Fitting a minibinder to a bacterial NUDIX hydrolase

The starting design is a 77-residue minibinder that lays a four-stranded sheet against a NUDIX hydrolase from Acetobacteraceae, or possibly one domain of that protein. Every structure here is computed, and each change in binding is a model's judgment of the interface rather than a measurement.

Target sequence: MQDKRQRPGGQQFAALPFAEVEGEVRVLLVTSRETRRWVLPKGWAEEGLAPAELAAKEAFEEAGVLGRAAPRSIGSYRYRKRLKTGQELSCEVGVYPLQVEQLLGDWPEAHQRERRWFSPAQAAAQVQEDDLAALLRNLPELPPGA

Starting binder sequence: EEERIYQSFPLKDKEKKLGYAKAKLNGKTYWLLFLPSGVVFTRPKNASKEDLKKVLDFFEKKFPDIDASEVRKELER

Here is the predicted structure of the unmutated complex.
Amino acid sequence: MQDKRQRPGGQQFAALPFAEVEGEVRVLLVTSRETRRWVLPKGWAEEGLAPAELAAKEAFEEAGVLGRAAPRSIGSYRYRKRLKTGQELSCEVGVYPLQVEQLLGDWPEAHQRERRWFSPAQAAAQVQEDDLAALLRNLPELPPGA
Amino acid sequence: EEERIYQSFPLKDKEKKLGYAKAKLNGKTYWLLFLPSGVVFTRPKNASKEDLKKVLDFFEKKFPDIDASEVRKELER
Repeated sequence: MQDKRQRPGGQQFAALPFAEVEGEVRVLLVTSRETRRWVLPKGWAEEGLAPAELAAKEAFEEAGVLGRAAPRSIGSYRYRKRLKTGQELSCEVGVYPLQVEQLLGDWPEAHQRERRWFSPAQAAAQVQEDDLAALLRNLPELPPGA
Repeated sequence: EEERIYQSFPLKDKEKKLGYAKAKLNGKTYWLLFLPSGVVFTRPKNASKEDLKKVLDFFEKKFPDIDASEVRKELER
């Protein structure tokens, strides 16, 4: 059992799910559950899961994605998370590219989230975090998954 | 609506493949995600212990390579 309420100021890991469509990279975003903003699938670090595998787990749970995450992050971004106590935390999120192998029609959070493909430029325009937007505009060559 | 609990357990077979499985019981859905390091079991927070045992029985019968023994021990505590 994992207690996400006990990780103030902690490290999160996100997947950047991607595919090539006609030679162009597309990235997959999901809506956040409460504010319905376009975000990467992400979660807190978990004991027993390497960061890339945690990113893959979150992509499955939140976006209905099966894929292989690269073992190294391509960058990170920061955001402020408001806890139920009213406190705000500054969270760092490491970003792991994840080559999408399959999209599921039903998945754990399918009733709570929308998912959508964007070009990197379109994704950059949708996200709220300036450093995430910059990462999306300046994507490195995305490695195949492990 | 309901929060979900994620739990991991190892595979008995060392061959690790990407994949997933789903089971439904009493209106609730349970998931396995197969990762290189092991298996993630996703369940509704409000699932009863009896339903969880039945679902784990089903998954271990269908996938003999998973090892849910630690999760089963947690249910008995």

The sheet covers a target helix bearing E53, K57, F60 and E61, and reaches the neighboring loop that holds L104, D106, W107 and P108. The binder's Y20, W31 and L33 gather around target F60, while its K22 forms a salt bridge with D106. Binder L35, P36 and S37 meet E53, and V40 rests on K57. The starting design is the initial template, meaning the best design so far, on which each candidate is built and against which it is compared.

What happens with R4K+S37N? The candidate comes out far behind in the prediction, and the model cannot place it on the target with confidence. In the template, binder R4 lies against target P108, and binder S37 hydrogen bonds to E53 through both backbone and side chain. Lysine keeps arginine's charge but lacks its flat tip, and asparagine may be too bulky for a snug loop position. Since both changes come together, this result cannot assign the loss to either.

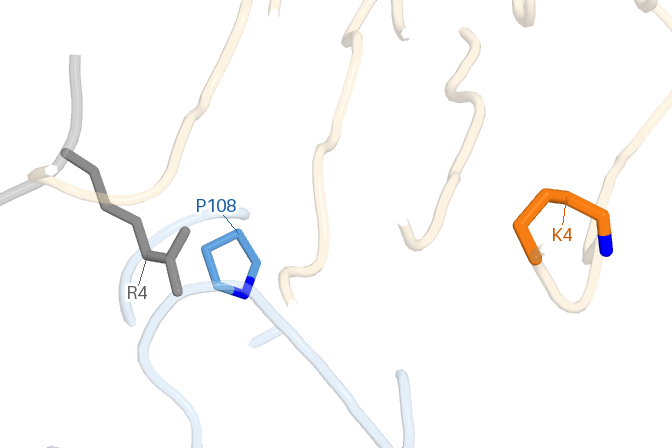
R4K near target P108, with the variant laid onto the earlier pose, the old side chain in gray, the new one in orange and the target in blue. Throughout, dashed lines are the polar contacts of just the one model drawn; some don't hold up in repeat predictions, and the text doesn't count them.

How does L33E fare? It also falls far behind, with no reliable predicted placement. Binder L33, on the third strand, packs against target K57 and F60. A glutamate might seem a natural partner for that lysine, but it would also press a negative charge against an aromatic ring, on a helix that already carries E53 and E61. The likely problem is the cost of partly burying that charge.

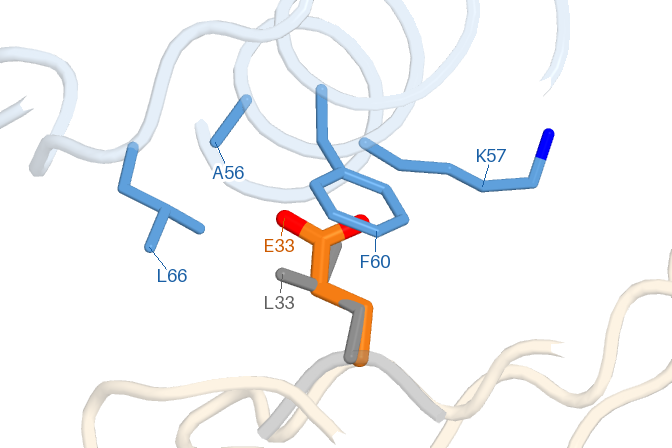
L33E with target A56, K57, F60 and L66.

What about Y6M+L18I? The prediction puts it about level with the template. Binder Y6, on the first strand, lies against target K57 and E61 and hydrogen bonds to E109, whereas methionine finds no lasting contact. In a binder loop, isoleucine at 18 keeps the leucine's contacts with G67 and R68 but lets go of L66. Binder P36 also leaves E53. These contacts seem to matter less than their appearance suggests.

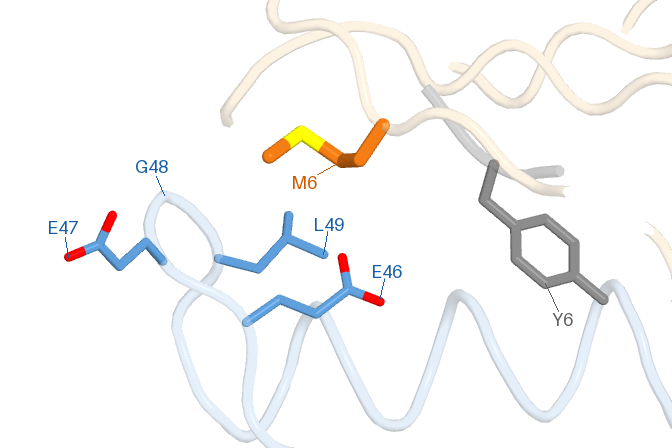
Y6M near target E46, E47, G48 and L49, with the old binder laid onto the new pose.

Does N46D change anything? The predicted binding is essentially the same. This binder loop position makes no consistent contact as either asparagine or aspartate, so the added charge probably has nothing on the target to act on.

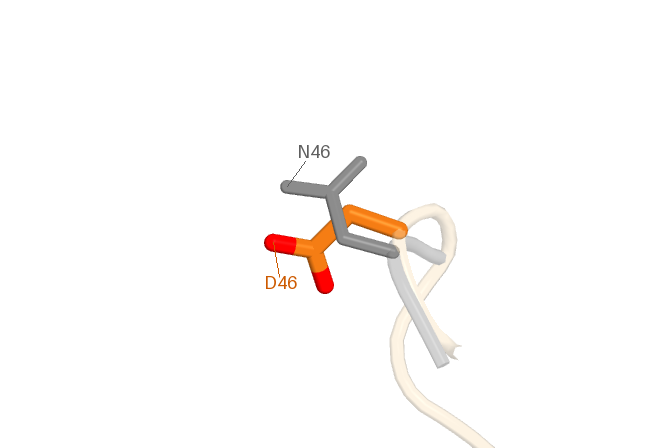
N46D, with no target residue close enough to be drawn.

Where does W31K land? Plainly behind the template in the prediction. Binder W31, on the third strand, spans target F60, D106, W107 and P108, linking the helix to the loop. Lysine only grazes P108, and the binder shifts. Its Y6 trades E61 and E109 for E46 and L49, its S8 gains a hydrogen bond to E53, and its K22 loses the salt bridge to D106. A thin, flexible side chain apparently cannot replace the broad ring that covers this patch.

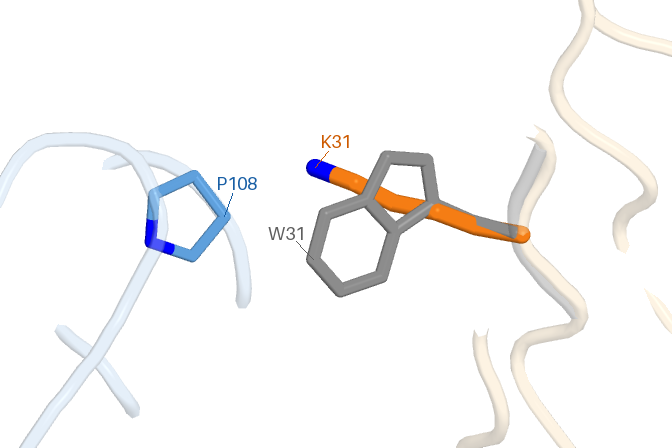
W31K beside target P108, with the old binder laid onto the new pose.

What does Y6L do? It roughly ties with the template. Like methionine, leucine keeps none of the tyrosine's contacts with target K57, E61 and E109. The binder moves and its P36 comes away from E53, yet predicted binding holds. With the substitution made alone, the case that this tyrosine is dispensable becomes firmer.

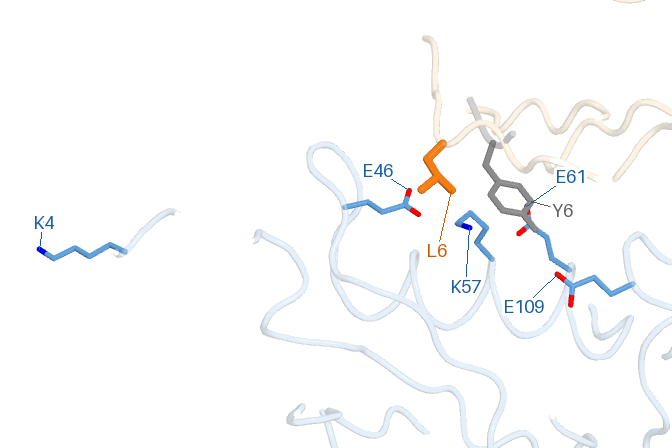
Y6L with target K4, E46, K57, E61 and E109.

How does L18I+T42H compare? The prediction is again about even. This time binder I18 touches target L66 and R68 and loses G67. On the fourth strand, binder T42 packs against and hydrogen bonds to E61, and histidine does both while also reaching P108. There is evidently room for a ring at 42, though this pair brings no net gain.

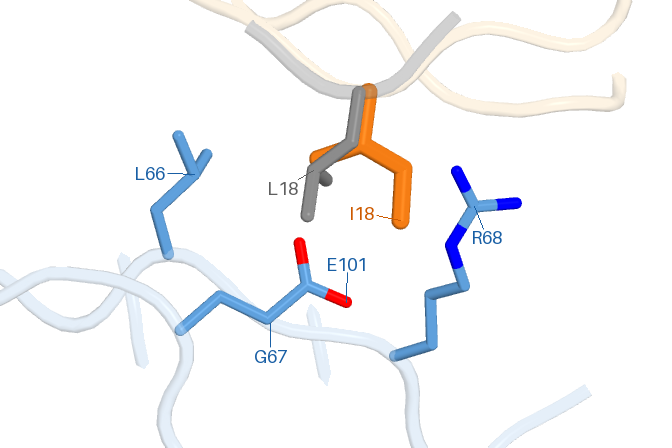
L18I with target L66, G67, R68 and E101.

What comes of L32M+L33P? This candidate trails by a wide margin in the prediction. Binder L32 only brushes target F60, and methionine has no regular contact. Proline at 33 still meets F60 but loses K57. As the binder shifts, its Y6 loses the bond to E109, P36 leaves E53, and S37 gives up its backbone bond to E53, gaining only packing there, while L18 picks up E101. Proline lacks the backbone NH used in strand pairing, so a distorted sheet is a plausible cause, though L32M may contribute.

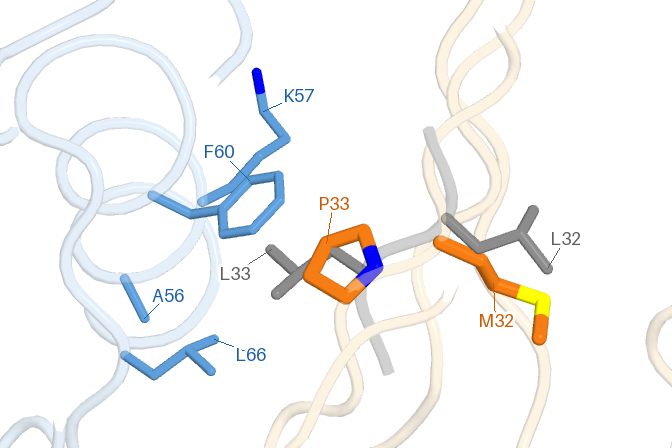
L32M+L33P with target A56, K57, F60 and L66.

How does the model treat Y20L+L35W? It places the pair far behind and finds no convincing way to dock it. Binder Y20, on the second strand, covers the hydrophobic patch of target F60, L66 and L104, which a smaller leucine may fail to fill. Binder L35 sits against E53, where tryptophan may crowd the helix. Either change, or both, could account for the result.

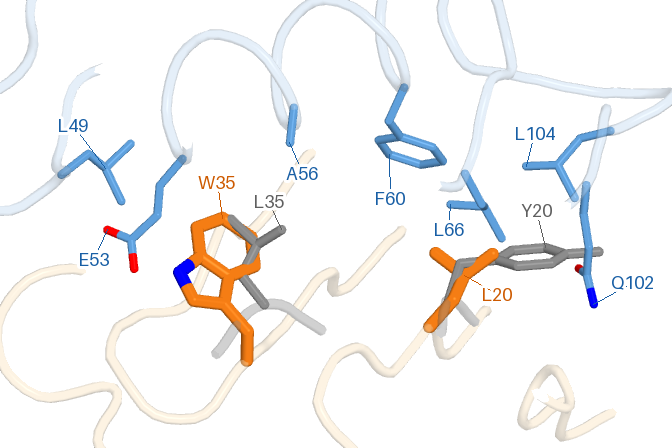
Y20L+L35W with target L49, E53, A56, F60, L66, Q102 and L104.

And Y6S+L18E? It comes out ahead in the prediction and becomes the template. The small serine gives up the tyrosine's packing and its bond to target E109, and hydrogen bonds to E61 instead. Glutamate at 18 loses the leucine's contacts with L66, G67 and R68 and sits near the like charge of E101, which would ordinarily be unfavorable. The contacts do not readily explain the gain, and neither substitution can take the credit alone.

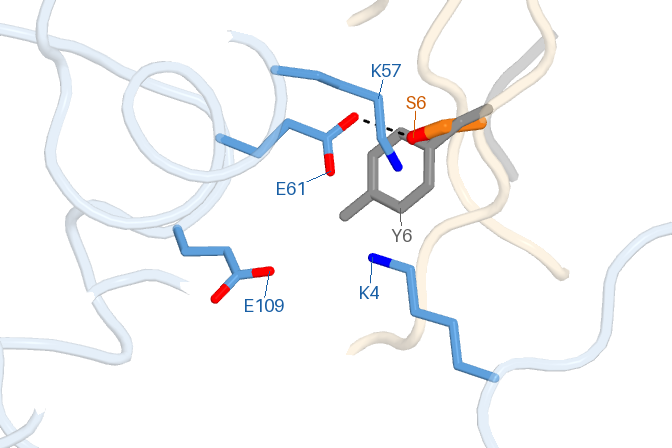
Y6S with target K4, K57, E61 and E109.

What does T42F do on this template? Predicted binding moves ahead, so it is carried forward along with Y6S+L18E. The binder's threonine offered a hydrogen bond to target E61, whereas phenylalanine packs against K57, F60 and E61. Binder S6 switches its hydrogen bond from E61 to K57, and binder E1 leaves Q112. The ring probably helps by extending the hydrophobic cover around F60 onto the carbon stems of the charged residues beside it. Histidine, tried earlier in a different setting, did not reach F60.

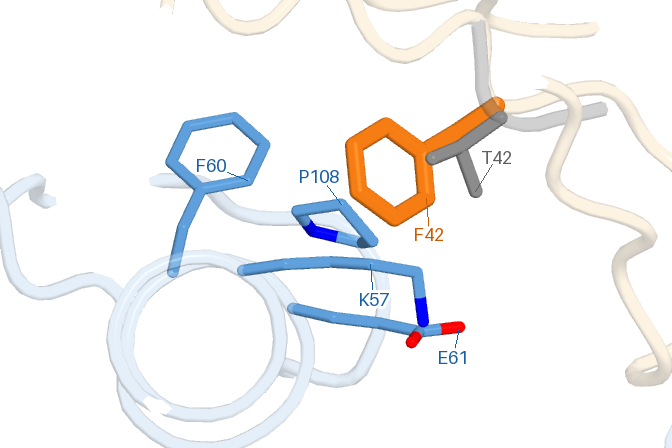
T42F with target K57, F60, E61 and P108.

Does P10K make a difference? The candidate stays level in the prediction. Neither proline nor lysine holds a contact from this binder loop, and a new touch between binder L35 and target L49 brings no clear benefit.

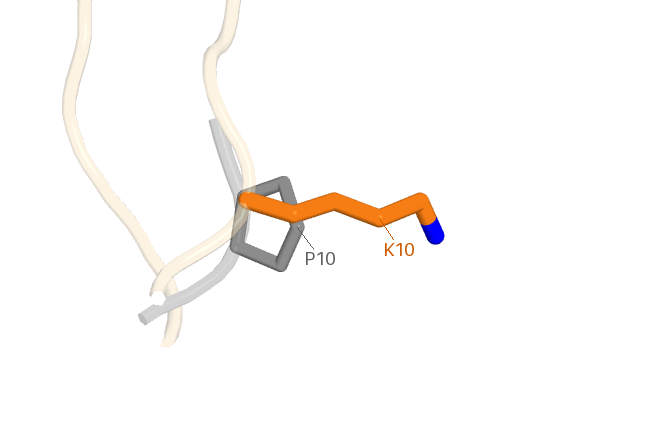
P10K, with no target residue near enough to show.

What if the substitutions are R4K+P10K? The prediction hardly moves. In the current template, binder R4 both packs against target P108 and hydrogen bonds to its backbone. Lysine keeps neither interaction, and binder E2 loses its backbone bond to Q112, while position 10 remains out of contact. This edge of the interface appears to bear little load.

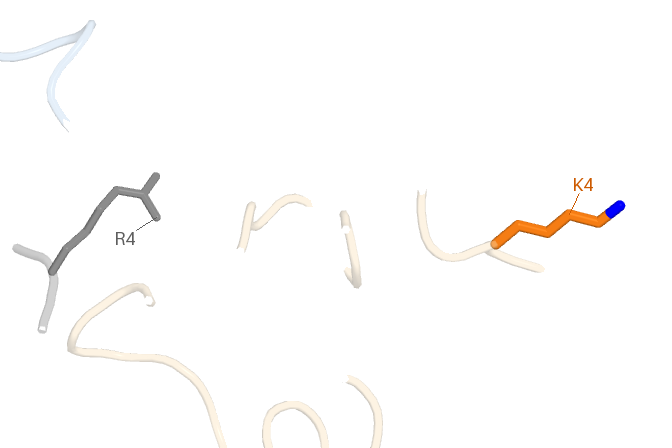
R4K, with the old binder laid onto the new pose and no target residue within drawing range.

How about I5E? It neither gains nor loses appreciably in the prediction. Binder I5, on the first strand, just skims target Q2, and glutamate makes no persistent contact. The same residue that was so costly at 33 is tolerated here, probably because it stays clear of the packed interface.

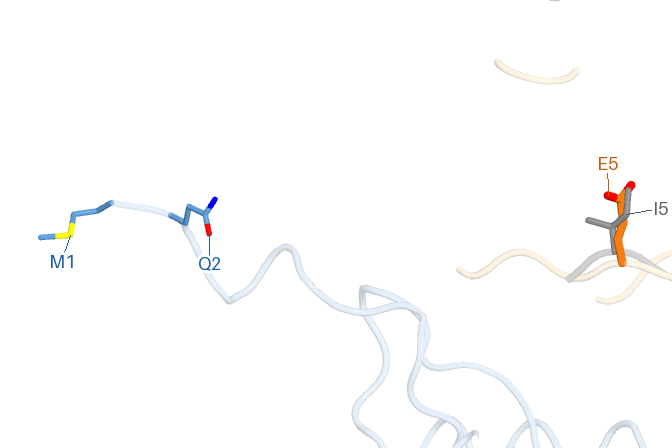
I5E near target M1 and Q2.

Where does E2Y+L33Q stand? About even with the template in the prediction. Binder E2's backbone bond to target Q112 gives way to a glancing touch from tyrosine. Glutamine at 33 loses K57 but still packs on F60 and adds a hydrogen bond to the backbone of A56, while binder L35 slips off E53. Position 33 can therefore take a neutral polar residue, at least on this template. That fits the idea that charge was glutamate's problem, although F42 may also make the site more forgiving.

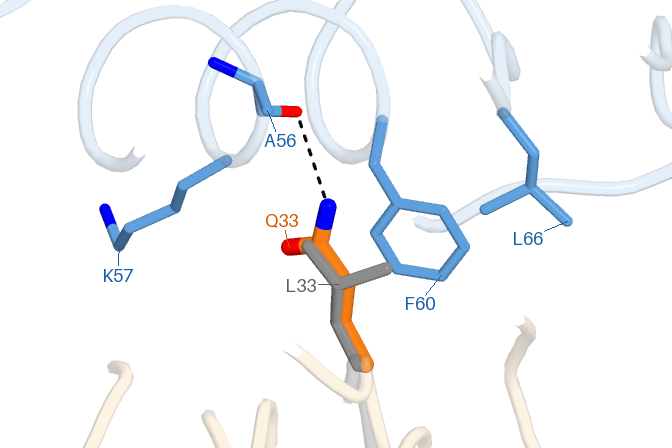
L33Q with target A56, K57, F60 and L66.

What does R4K do by itself? It leaves predicted binding about unchanged. The binder's lysine gives up the packing and backbone bond at target P108 and only just reaches E61. This turns suspicion toward S37N for the large loss with R4K+S37N, but the template has changed since then and S37N was never tried alone.

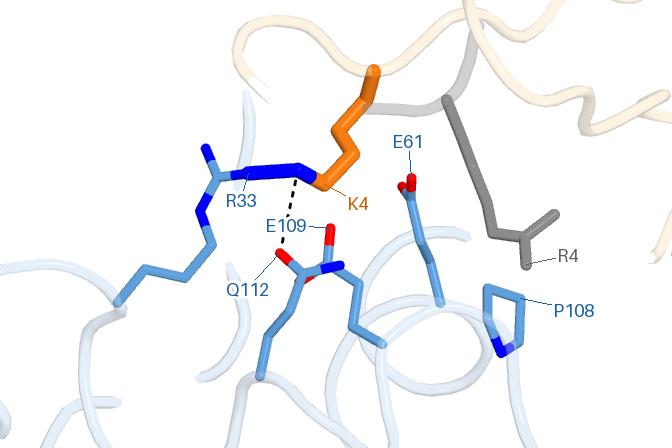
R4K with target R33, E61, P108, E109 and Q112.

The best design overall carries Y6S+L18E+T42F. It comes out far ahead of the start in the prediction, with a confidently modelled interface, even though binder K45 sits near the like charge of target R5.

Final binder sequence: EEERISQSFPLKDKEKKEGYAKAKLNGKTYWLLFLPSGVVFFRPKNASKEDLKKVLDFFEKKFPDIDASEVRKELER

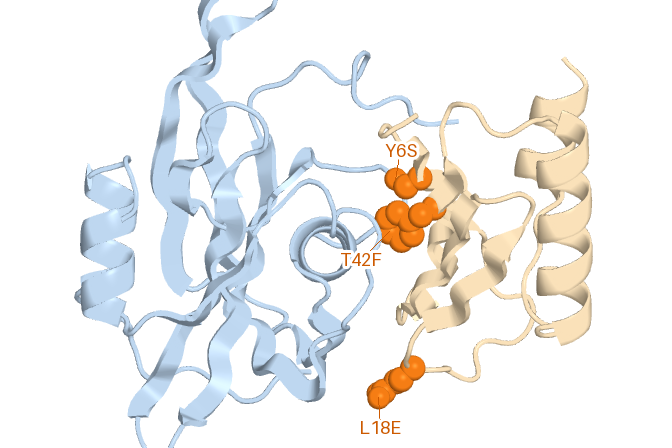
The final complex, with the target in pale blue, the binder in pale orange and the side chains that differ from the start as orange spheres.

The predictions favor a binder that surrounds target F60 with broad, uncharged side chains. The clearest evidence is for tryptophan at binder position 31, bridging to the D106 to P108 loop, and phenylalanine at 42, lying across K57, F60 and E61. Position 33 suits leucine and can tolerate glutamine. Y20 on the hydrophobic patch and L35 and S37 at E53 are worth keeping, though they were changed only in pairs. K22's salt bridge and V40's packing persist but were never tested directly. Serine at 6 and glutamate at 18 are favored as a pair, while positions 2, 4, 5, 10 and 46 accept the changes tried. The predictions argue against lysine at 31 and glutamate at 33 and, with less certainty about the cause, against proline in the third strand, a smaller residue at 20 or bulkier ones at 35 and 37.